Scientist: The target is a sugar phosphate isomerase/epimerase: MKLGIFAKTFPGDIDENMAAVAAAGIRAVQYNLSIAGIGTVPEQAPPAVLTRIAGASAKHGVELAAISGTFNITHPDPAVRHAGITRFPVLAAAADELGVSVITLRSGSRHPQDMWQHHPDNSTPEAWEDSRTSLQQLAVIAETTGVKAAFEPEHTNVVSTAELARTMLDEVRSDRLKIVFDAANLLDAADLSARTIGAVIDRALDLLGPDLALAHAKELVVSREQVAPGEGVLPWQHIIDKLTVVNYIGAVVMHGLPPSGVPIAVETLAPLIDTETGAPPNNRSV

The starting design is a 64-residue minibinder: MSELSKLIEGMNKEEFEKFRKEYRKTNIKPLPDMSEEEKDEIFYNAMNALYKFQQEVKKRREGQ

Predicted structure:
């Protein structure tokens, strides 16, 4: 495992952004093409822009662990869903050019203005069917282009639990459809105020561990306010240990924090992840 | 860049359309609850977008 961050945590253009990540001591990002001024799910990905991203990645020693492809796959207007799916091949081509195999998604919401907000219709059979149809179409694109399409379960979205995420994986049945695991997004307010956090995480990773393409590190206090990893109630040692148990070896990507919180997040998470790398010490020579 | 991207970059449009048809037969797995017509539409749109992108990459290399 390696520690990463949402590149959008830091301001600046392509080069300034990568420099800020490196200055924070972080060597991996989930990258959003909006940093390059072309949008998250662009209609076109100019090769010159991708060359600049690759150049900045190499210059600052910051790996691209994933590309953000987030749009509302369950939007109540089918034209909105169709537009995002139509653009996804462009994003897959851009990822391939950048040497990135993981594109991240959400399972979406019926909320017409904000795909991160809960909507009472998210639990309807119709919302489930529309989310599944979108993921089936994205899976065909992923198989065509060779990328992994990784969706993120979240309690406010249509795919709101680990069990529902497992069901969706089983219904779509594509080896290119994968999971973004975010522990914070699988915990509701009752879970955060009870002694059940570890059990919810263990159950989720038992169900989803074989299909993880990316892991997130978002921190919460009991009220669900987002804070820097290390300032909240999530059991990071337990989470990292369980990720190791399920043989996850990818990036653990921090997000949901201001730049000012990054030093404490690194101090919290880096020792846990670096211990798990298991690199042998050189103890033969002095 | 993938081996697929390198291969289609070198094709003219006629070669690409022939290749795309054969690639469809051998490289897209069945998905439950999706018709072959729907899969074809999505596959062709994805391959066309990839080809267009690779032609832009080629043009940049030759013109830059």
């Amino acid at each position: 495992m390696k520690l990463g961050i949402f590149a959008k945590t830091f301001p600046g253009d392509i080069d300034e952004n990568m420099a800020a990540v490196a200055a924070a001591g972080i060597r991996a990002v989930q990258y959003n093409l909006s940093i390059a001024g072309i949008g998250t799910v662009p209609e076109q990905a100019p090769p010159a822009v991708l060359t600049r991203i690759a150049g900045a990645s190499a210059k600052h020693g910051v790996e691209l662990a994933a590309i953000s492809g987030t749009f509302n796959i369950t939007h109540p207007d089918p034209a909105v869903r169709h537009a995002g799916i139509t653009r996804f091949p462009v994003l897959a081509a851009a990822a391939d050019e950048l040497g990135v195999s993981v594109i991240t998604l959400r399972s979406g919401s019926r909320h017409p203005q904000d795909m991160w907000q809960h909507h009472p219709d998210n639990s309807t059979p119709e919302a489930w069917e529309d989310s599944r149809t979108s993921l089936q179409q994205l899976a065909v694109i992923a198989e065509t282009t060779g990328v992994k399409a990784a969706f993120e379960p979240e309690h406010t979205n249509v795919v709101s639990t680990a069990e529902l995420a497992r069901t969706m994986l089983d219904e779509v049945r594509s080896d290119r459809l994968k999971i973004v695991f975010d522990a914070a997004n699988l915990l509701d307010a009752a879970d955060l105020s009870a002694r059940t956090i570890g059990a919810v995480i263990d159950r989720a990773l038992d169900l989803l561990g074989p299909d993880l393409a990316l892991a997130h590190a978002k921190e919460l206090v009991v009220s669900r306010e987002q804070v820097a990893p290390g300032e909240g109630v999530l059991p990071w040692q337990h989470i990292i240990d369980k990720l190791t148990v399920v043989n996850y070896i990818g990036a653990v990507v921090m997000h949901g924090l201001p730049p000012s919180g990054v030093p404490i997040a690194v101090e919290t998470l880096a020792p846990l992840i670096d211990t798990e790398t298991g690199a042998p010490p050189n103890n033969r020579s002095v | 860049m993938s081996e697929l991207s390198k291969l289609i970059e070198g094709m003219n449009k006629e070669e690409f359309e022939k290749f795309r048809k054969e690639y469809r037969k051998t490289n897209i797995k069945p998905l439950p609850d999706m018709s072959e017509e729907e899969k074809d539409e999505i596959f062709y749109n994805a391959m066309n977008a990839l080809y267009k992108f690779q032609q832009e990459v080629k043009k940049r290399r030759e013109g830059q």

How does it sit?

Colleague: Mostly along its third helix. Binder Ile42, Phe43, Ala46 and Met47 cover a patch formed by target Pro89, Gln137, Val140, Ile141 and Thr144. Further along, binder Leu50 and Phe53 meet target Ala93, and the helix end reaches target Pro47. Binder Ser2 and Ser5 hydrogen-bond to target Asp96. All structures and binding effects here are computed and would need experimental confirmation.

Scientist: Call the best design at any point the template. Is the effect of binder Leu4 to Gln positive, negative or null?

Colleague: Strongly negative, in the prediction. Leu4, in the first helix, only grazes target Thr144, and the mutant has no reliable docked position. That small contact hardly explains the loss; perhaps leucine supports the binder's own fold.

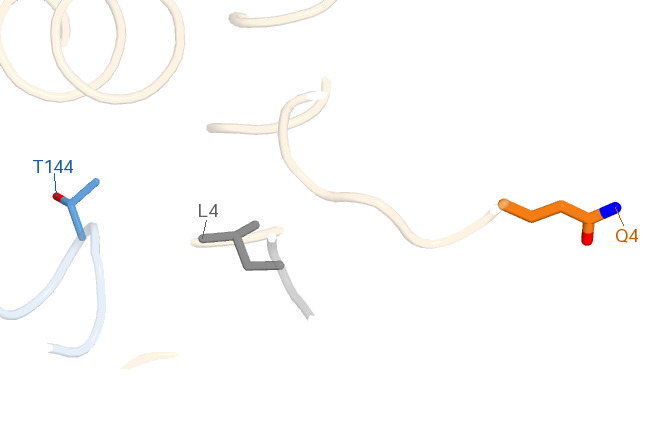
Leu4 to Gln, overlaid on the earlier pose near target Thr144, with the old side chain gray, the new one orange and target residues blue. Only one of the repeated predictions is pictured each time, with dashes for its possible hydrogen bonds; the discussion ignores those that don't recur across predictions.

Scientist: Gln54 to Arg: good idea or bad idea for binding?

Colleague: Good idea; predicted affinity rises. Gln54, in the third helix, has no lasting target contact, whereas the longer, positively charged arginine forms a salt bridge with target Glu97. That probably explains the gain, and Arg54 joins the template.

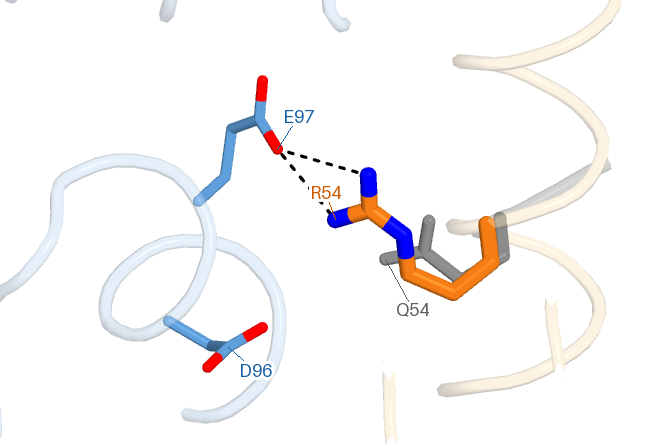
Gln54 to Arg, with target Asp96 and Glu97.

Scientist: What is the expected outcome of Ala46 to Tyr?

Colleague: Probably much weaker binding. Ala46 nestles against target Pro89, Ile141 and Thr144. Tyrosine lies against target Pro89, Ala92, Ala93 and Thr145, and the binder shifts. Binder Lys29 trades its salt bridge from target Asp175 to Glu143, and binder Leu31 gains contacts while Tyr23 and Ile28 lose some. The ring seems too bulky for the original fit.

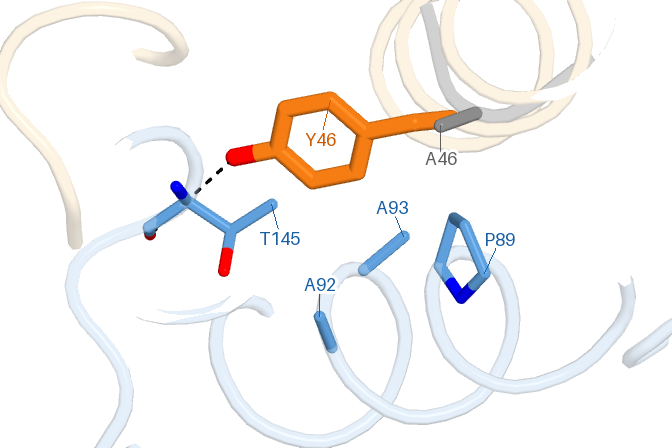
Ala46 to Tyr, with the old binder overlaid on the new pose beside target Pro89, Ala92, Ala93 and Thr145.

Scientist: Relative to the template, would Glu56 to Ala raise or lower binding?

Colleague: Neither, by the prediction. Glu56, late in the third helix, brushes target Pro47. Alanine settles against that proline, and binder Arg60 gains a hydrogen bond to target Thr51, but these bring no evident benefit. Glu56 stays.

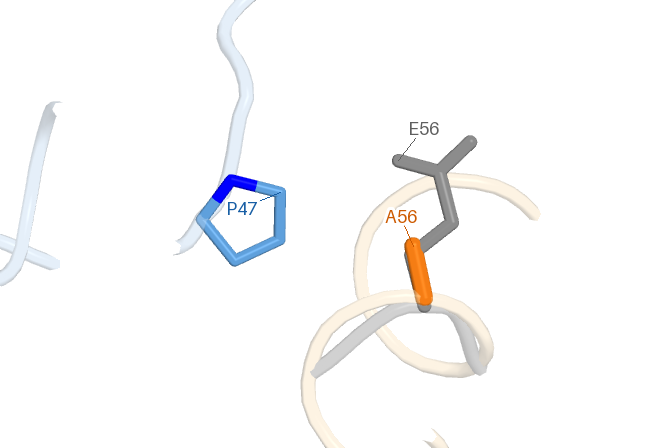
Glu56 to Ala, with target Pro47.

Scientist: Would you expect Met1 to Arg to help the binder engage?

Colleague: No, predicted engagement is unaffected. Met1, at the binder's loop-like tip, skims target Asp96. Arginine only skims target Asp96 and Glu97, forming no salt bridge despite the opposite charges.

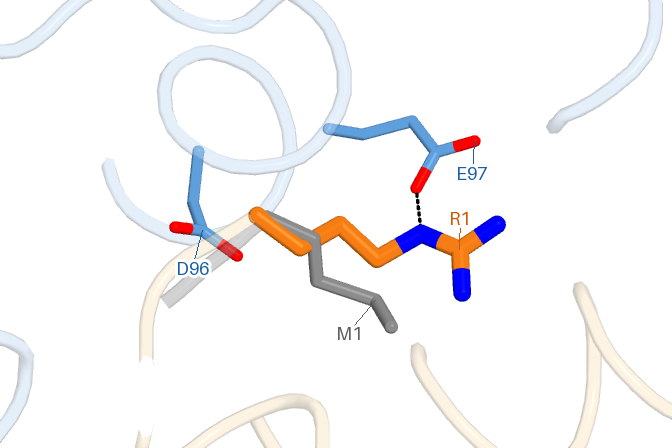
Met1 to Arg, with target Asp96 and Glu97.

Scientist: Is Met1 to Arg together with Arg54 to Asn positive, negative or null?

Colleague: Negative for computed affinity. Arg1 now forms a salt bridge with target Glu97, while the short, neutral Asn54 loses hold of the target. Since Arg1 alone makes little difference, losing Arg54 is the likely cause. A bridge from the chain's tip seems a poor substitute.

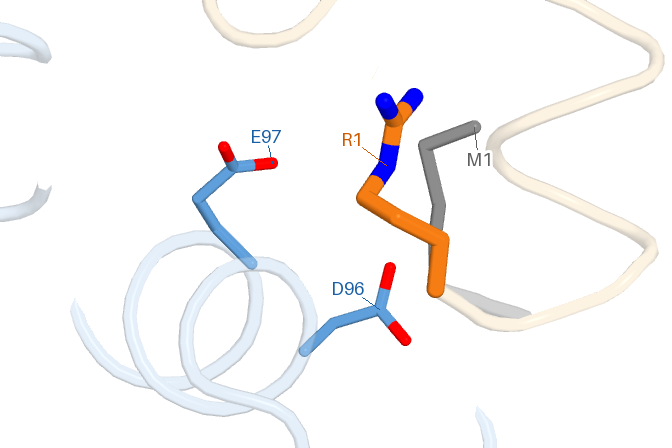
Met1 to Arg in the double mutant, with target Asp96 and Glu97.

Scientist: Asp33 to Gly with Ala49 to Thr: good idea or bad?

Colleague: Good; modelled binding improves, and both swaps enter the template. In the binder's loop, Gly33 gives up aspartate's salt bridge to target Arg132. In the third helix, Ala49 hardly reaches target Pro89, whereas threonine rests against both Pro89 and Val90. Fuller packing or a more flexible loop could help, but neither swap is isolated.

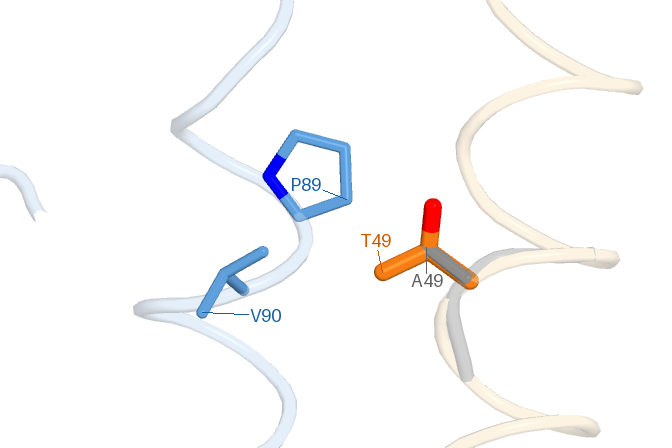
Ala49 to Thr, with target Pro89 and Val90.

Scientist: What should we expect from Met1 to Ile plus Thr49 to Ser?

Colleague: Essentially unchanged predicted binding. Ile1 sits more snugly than methionine, against target Asp96 and Glu97. Serine, lacking threonine's methyl group, only grazes target Pro89 and Val90. The effects may cancel or both be small, and the template stays.

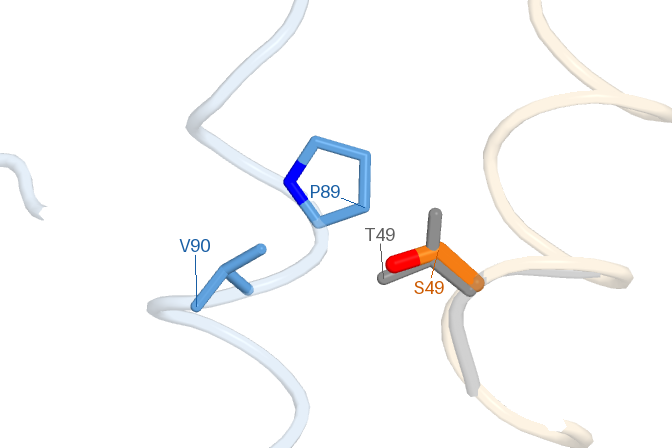
Thr49 to Ser, with target Pro89 and Val90.

Scientist: Would Ile42 to Leu with Phe43 to His raise or lower binding?

Colleague: Neither is expected. Leucine covers the same target residues as isoleucine: Gln137, Val140 and Ile141. Histidine keeps a ring against target Thr144 and adds a hydrogen bond to it. Binder Lys39 gains contact with target Val140, while binder Ala46 loses target Ile141. Similar shapes seem to do similar work, and neither swap is kept.

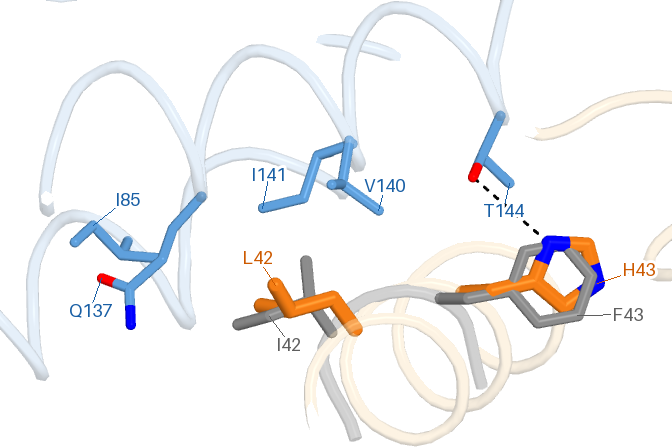
Ile42 to Leu and Phe43 to His, with target Ile85, Gln137, Val140, Ile141 and Thr144.

Scientist: Should Met1 to His help engagement?

Colleague: No, it looks unaffected in the model. Histidine leans on target Glu97 and hydrogen-bonds to it, where methionine only brushes target Asp96. An exposed hydrogen bond may gain little over bonding with water.

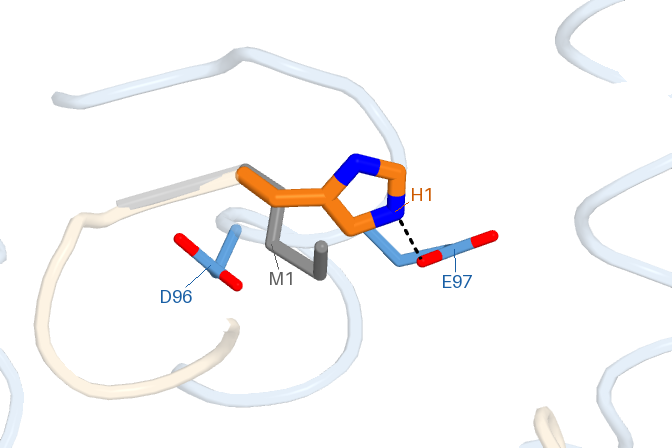
Met1 to His, with target Asp96 and Glu97.

Scientist: And Met1 to Gln: positive, negative or null?

Colleague: Null, as computed. Glutamine makes only glancing contact with target Asp96 and Glu97, hardly more than methionine offers. The template keeps Met1.

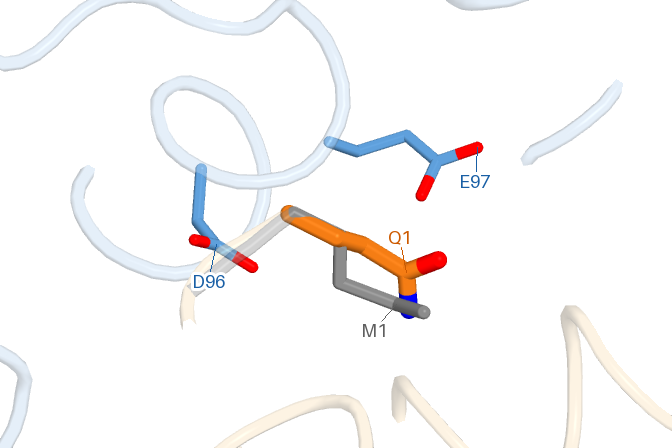
Met1 to Gln, with target Asp96 and Glu97.

Scientist: Is Glu38 to Gln a good idea or a bad one?

Colleague: Neither, really. Predicted binding holds steady. Glu38, early in the third helix, hydrogen-bonds to target Gln137, while glutamine finds no stable partner on the target. That bond appears dispensable.

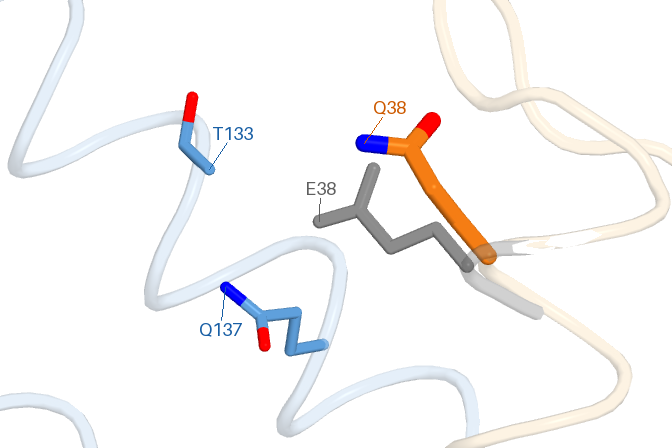
Glu38 to Gln, with target Thr133 and Gln137.

Scientist: What is the expected outcome of Phe43 to Leu?

Colleague: Probably diminished binding. Phenylalanine lies against target Thr144, but leucine meets target Val140 instead. Binder Tyr23 and Ile28 also lose contacts with Thr144, and binder Lys29 loses its bridge to target Asp175. New contacts form around target Thr144 and Thr145, apparently without compensating. Given the tolerated histidine mutant, a flat ring seems to suit this position.

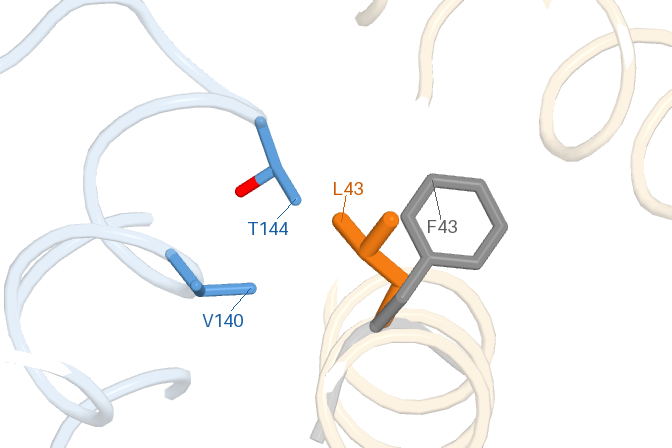
Phe43 to Leu, with target Val140 and Thr144.

Scientist: Against the template, would Glu38 to Arg raise or lower binding?

Colleague: Predicted binding stays about level. Arginine hydrogen-bonds to target Gln137, as glutamate does. With negative, neutral and positive side chains faring alike, charge seems unimportant here, and Glu38 remains.

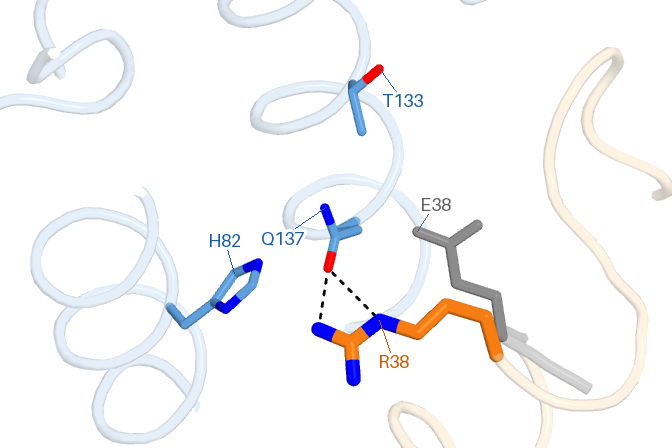
Glu38 to Arg, with target His82, Thr133 and Gln137.

Scientist: Would you expect Met1 to Lys to help?

Colleague: No, modelled engagement is about the same. Methionine's faint contact with target Asp96 becomes a faint contact with Asp96 and Glu97. Merely placing a positive charge near those acids seems insufficient.

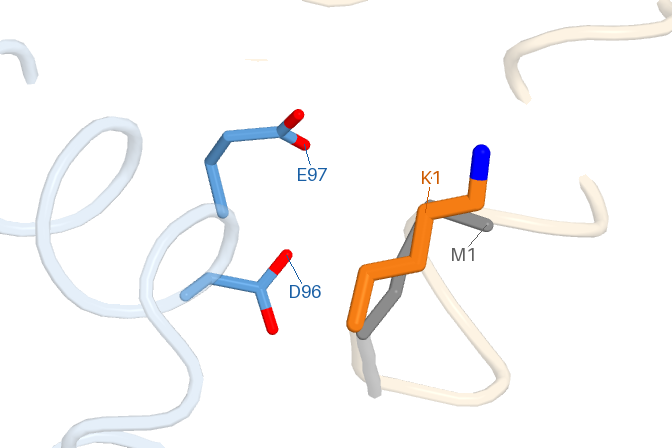
Met1 to Lys, with target Asp96 and Glu97.

Scientist: Is the effect of Lys39 to Ile positive, negative or null?

Colleague: Positive for predicted affinity, so Ile39 joins the template. Lys39, in the third helix, scarcely reaches target Val140, while isoleucine fits against it. Pairing two branched, nonpolar side chains plausibly shields them from water. Binder Tyr23 loses its hydrogen bond to the backbone of target Thr144, so that bond seems inessential.

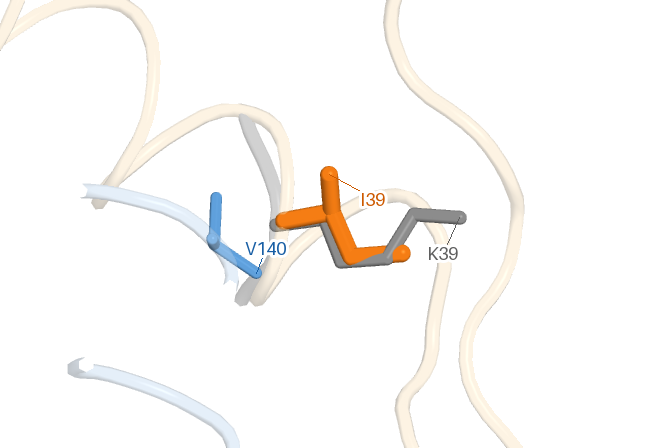
Lys39 to Ile, with target Val140.

Scientist: Which design comes out best overall?

Colleague: The one carrying Asp33 to Gly, Lys39 to Ile, Ala49 to Thr and Gln54 to Arg. It is predicted to bind far better than the start, with a confidently modelled interface. Its sequence is: MSELSKLIEGMNKEEFEKFRKEYRKTNIKPLPGMSEEEIDEIFYNAMNTLYKFRQEVKKRREGQ

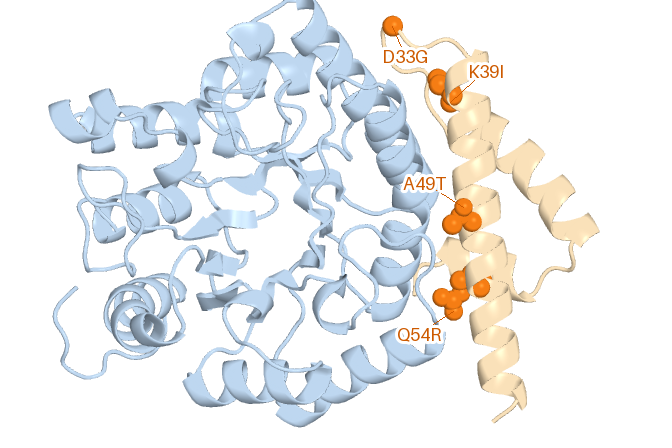
The final complex, with the target pale blue, the binder pale orange and side chains that differ from the start as orange spheres.

Scientist: So what does this target want from a binder?

Colleague: The predictions favor a helix with a closely fitting, mostly nonpolar face. That means branched hydrophobic side chains at binder positions 39 and 42 against target Val140, a ring at 43 against target Thr144, and a small residue at 46 beside target Pro89 and Ile141. Binder Met34, Met47, Leu50 and Phe53 extend the packing, though no mutant tests them. Threonine at 49, over target Pro89 and Val90, is favored together with glycine at 33.

At the acidic edge, they favor arginine at binder position 54 paired with target Glu97, while binder Ser2 and Ser5 hold target Asp96. Binder positions 1, 38 and 56 tolerate the swaps tried, with no clear benefit. The changes to avoid, on these predictions, are a bulky ring at 46, polar glutamine in place of Leu4, leucine in place of the ring at 43, and giving up the salt bridge at 54.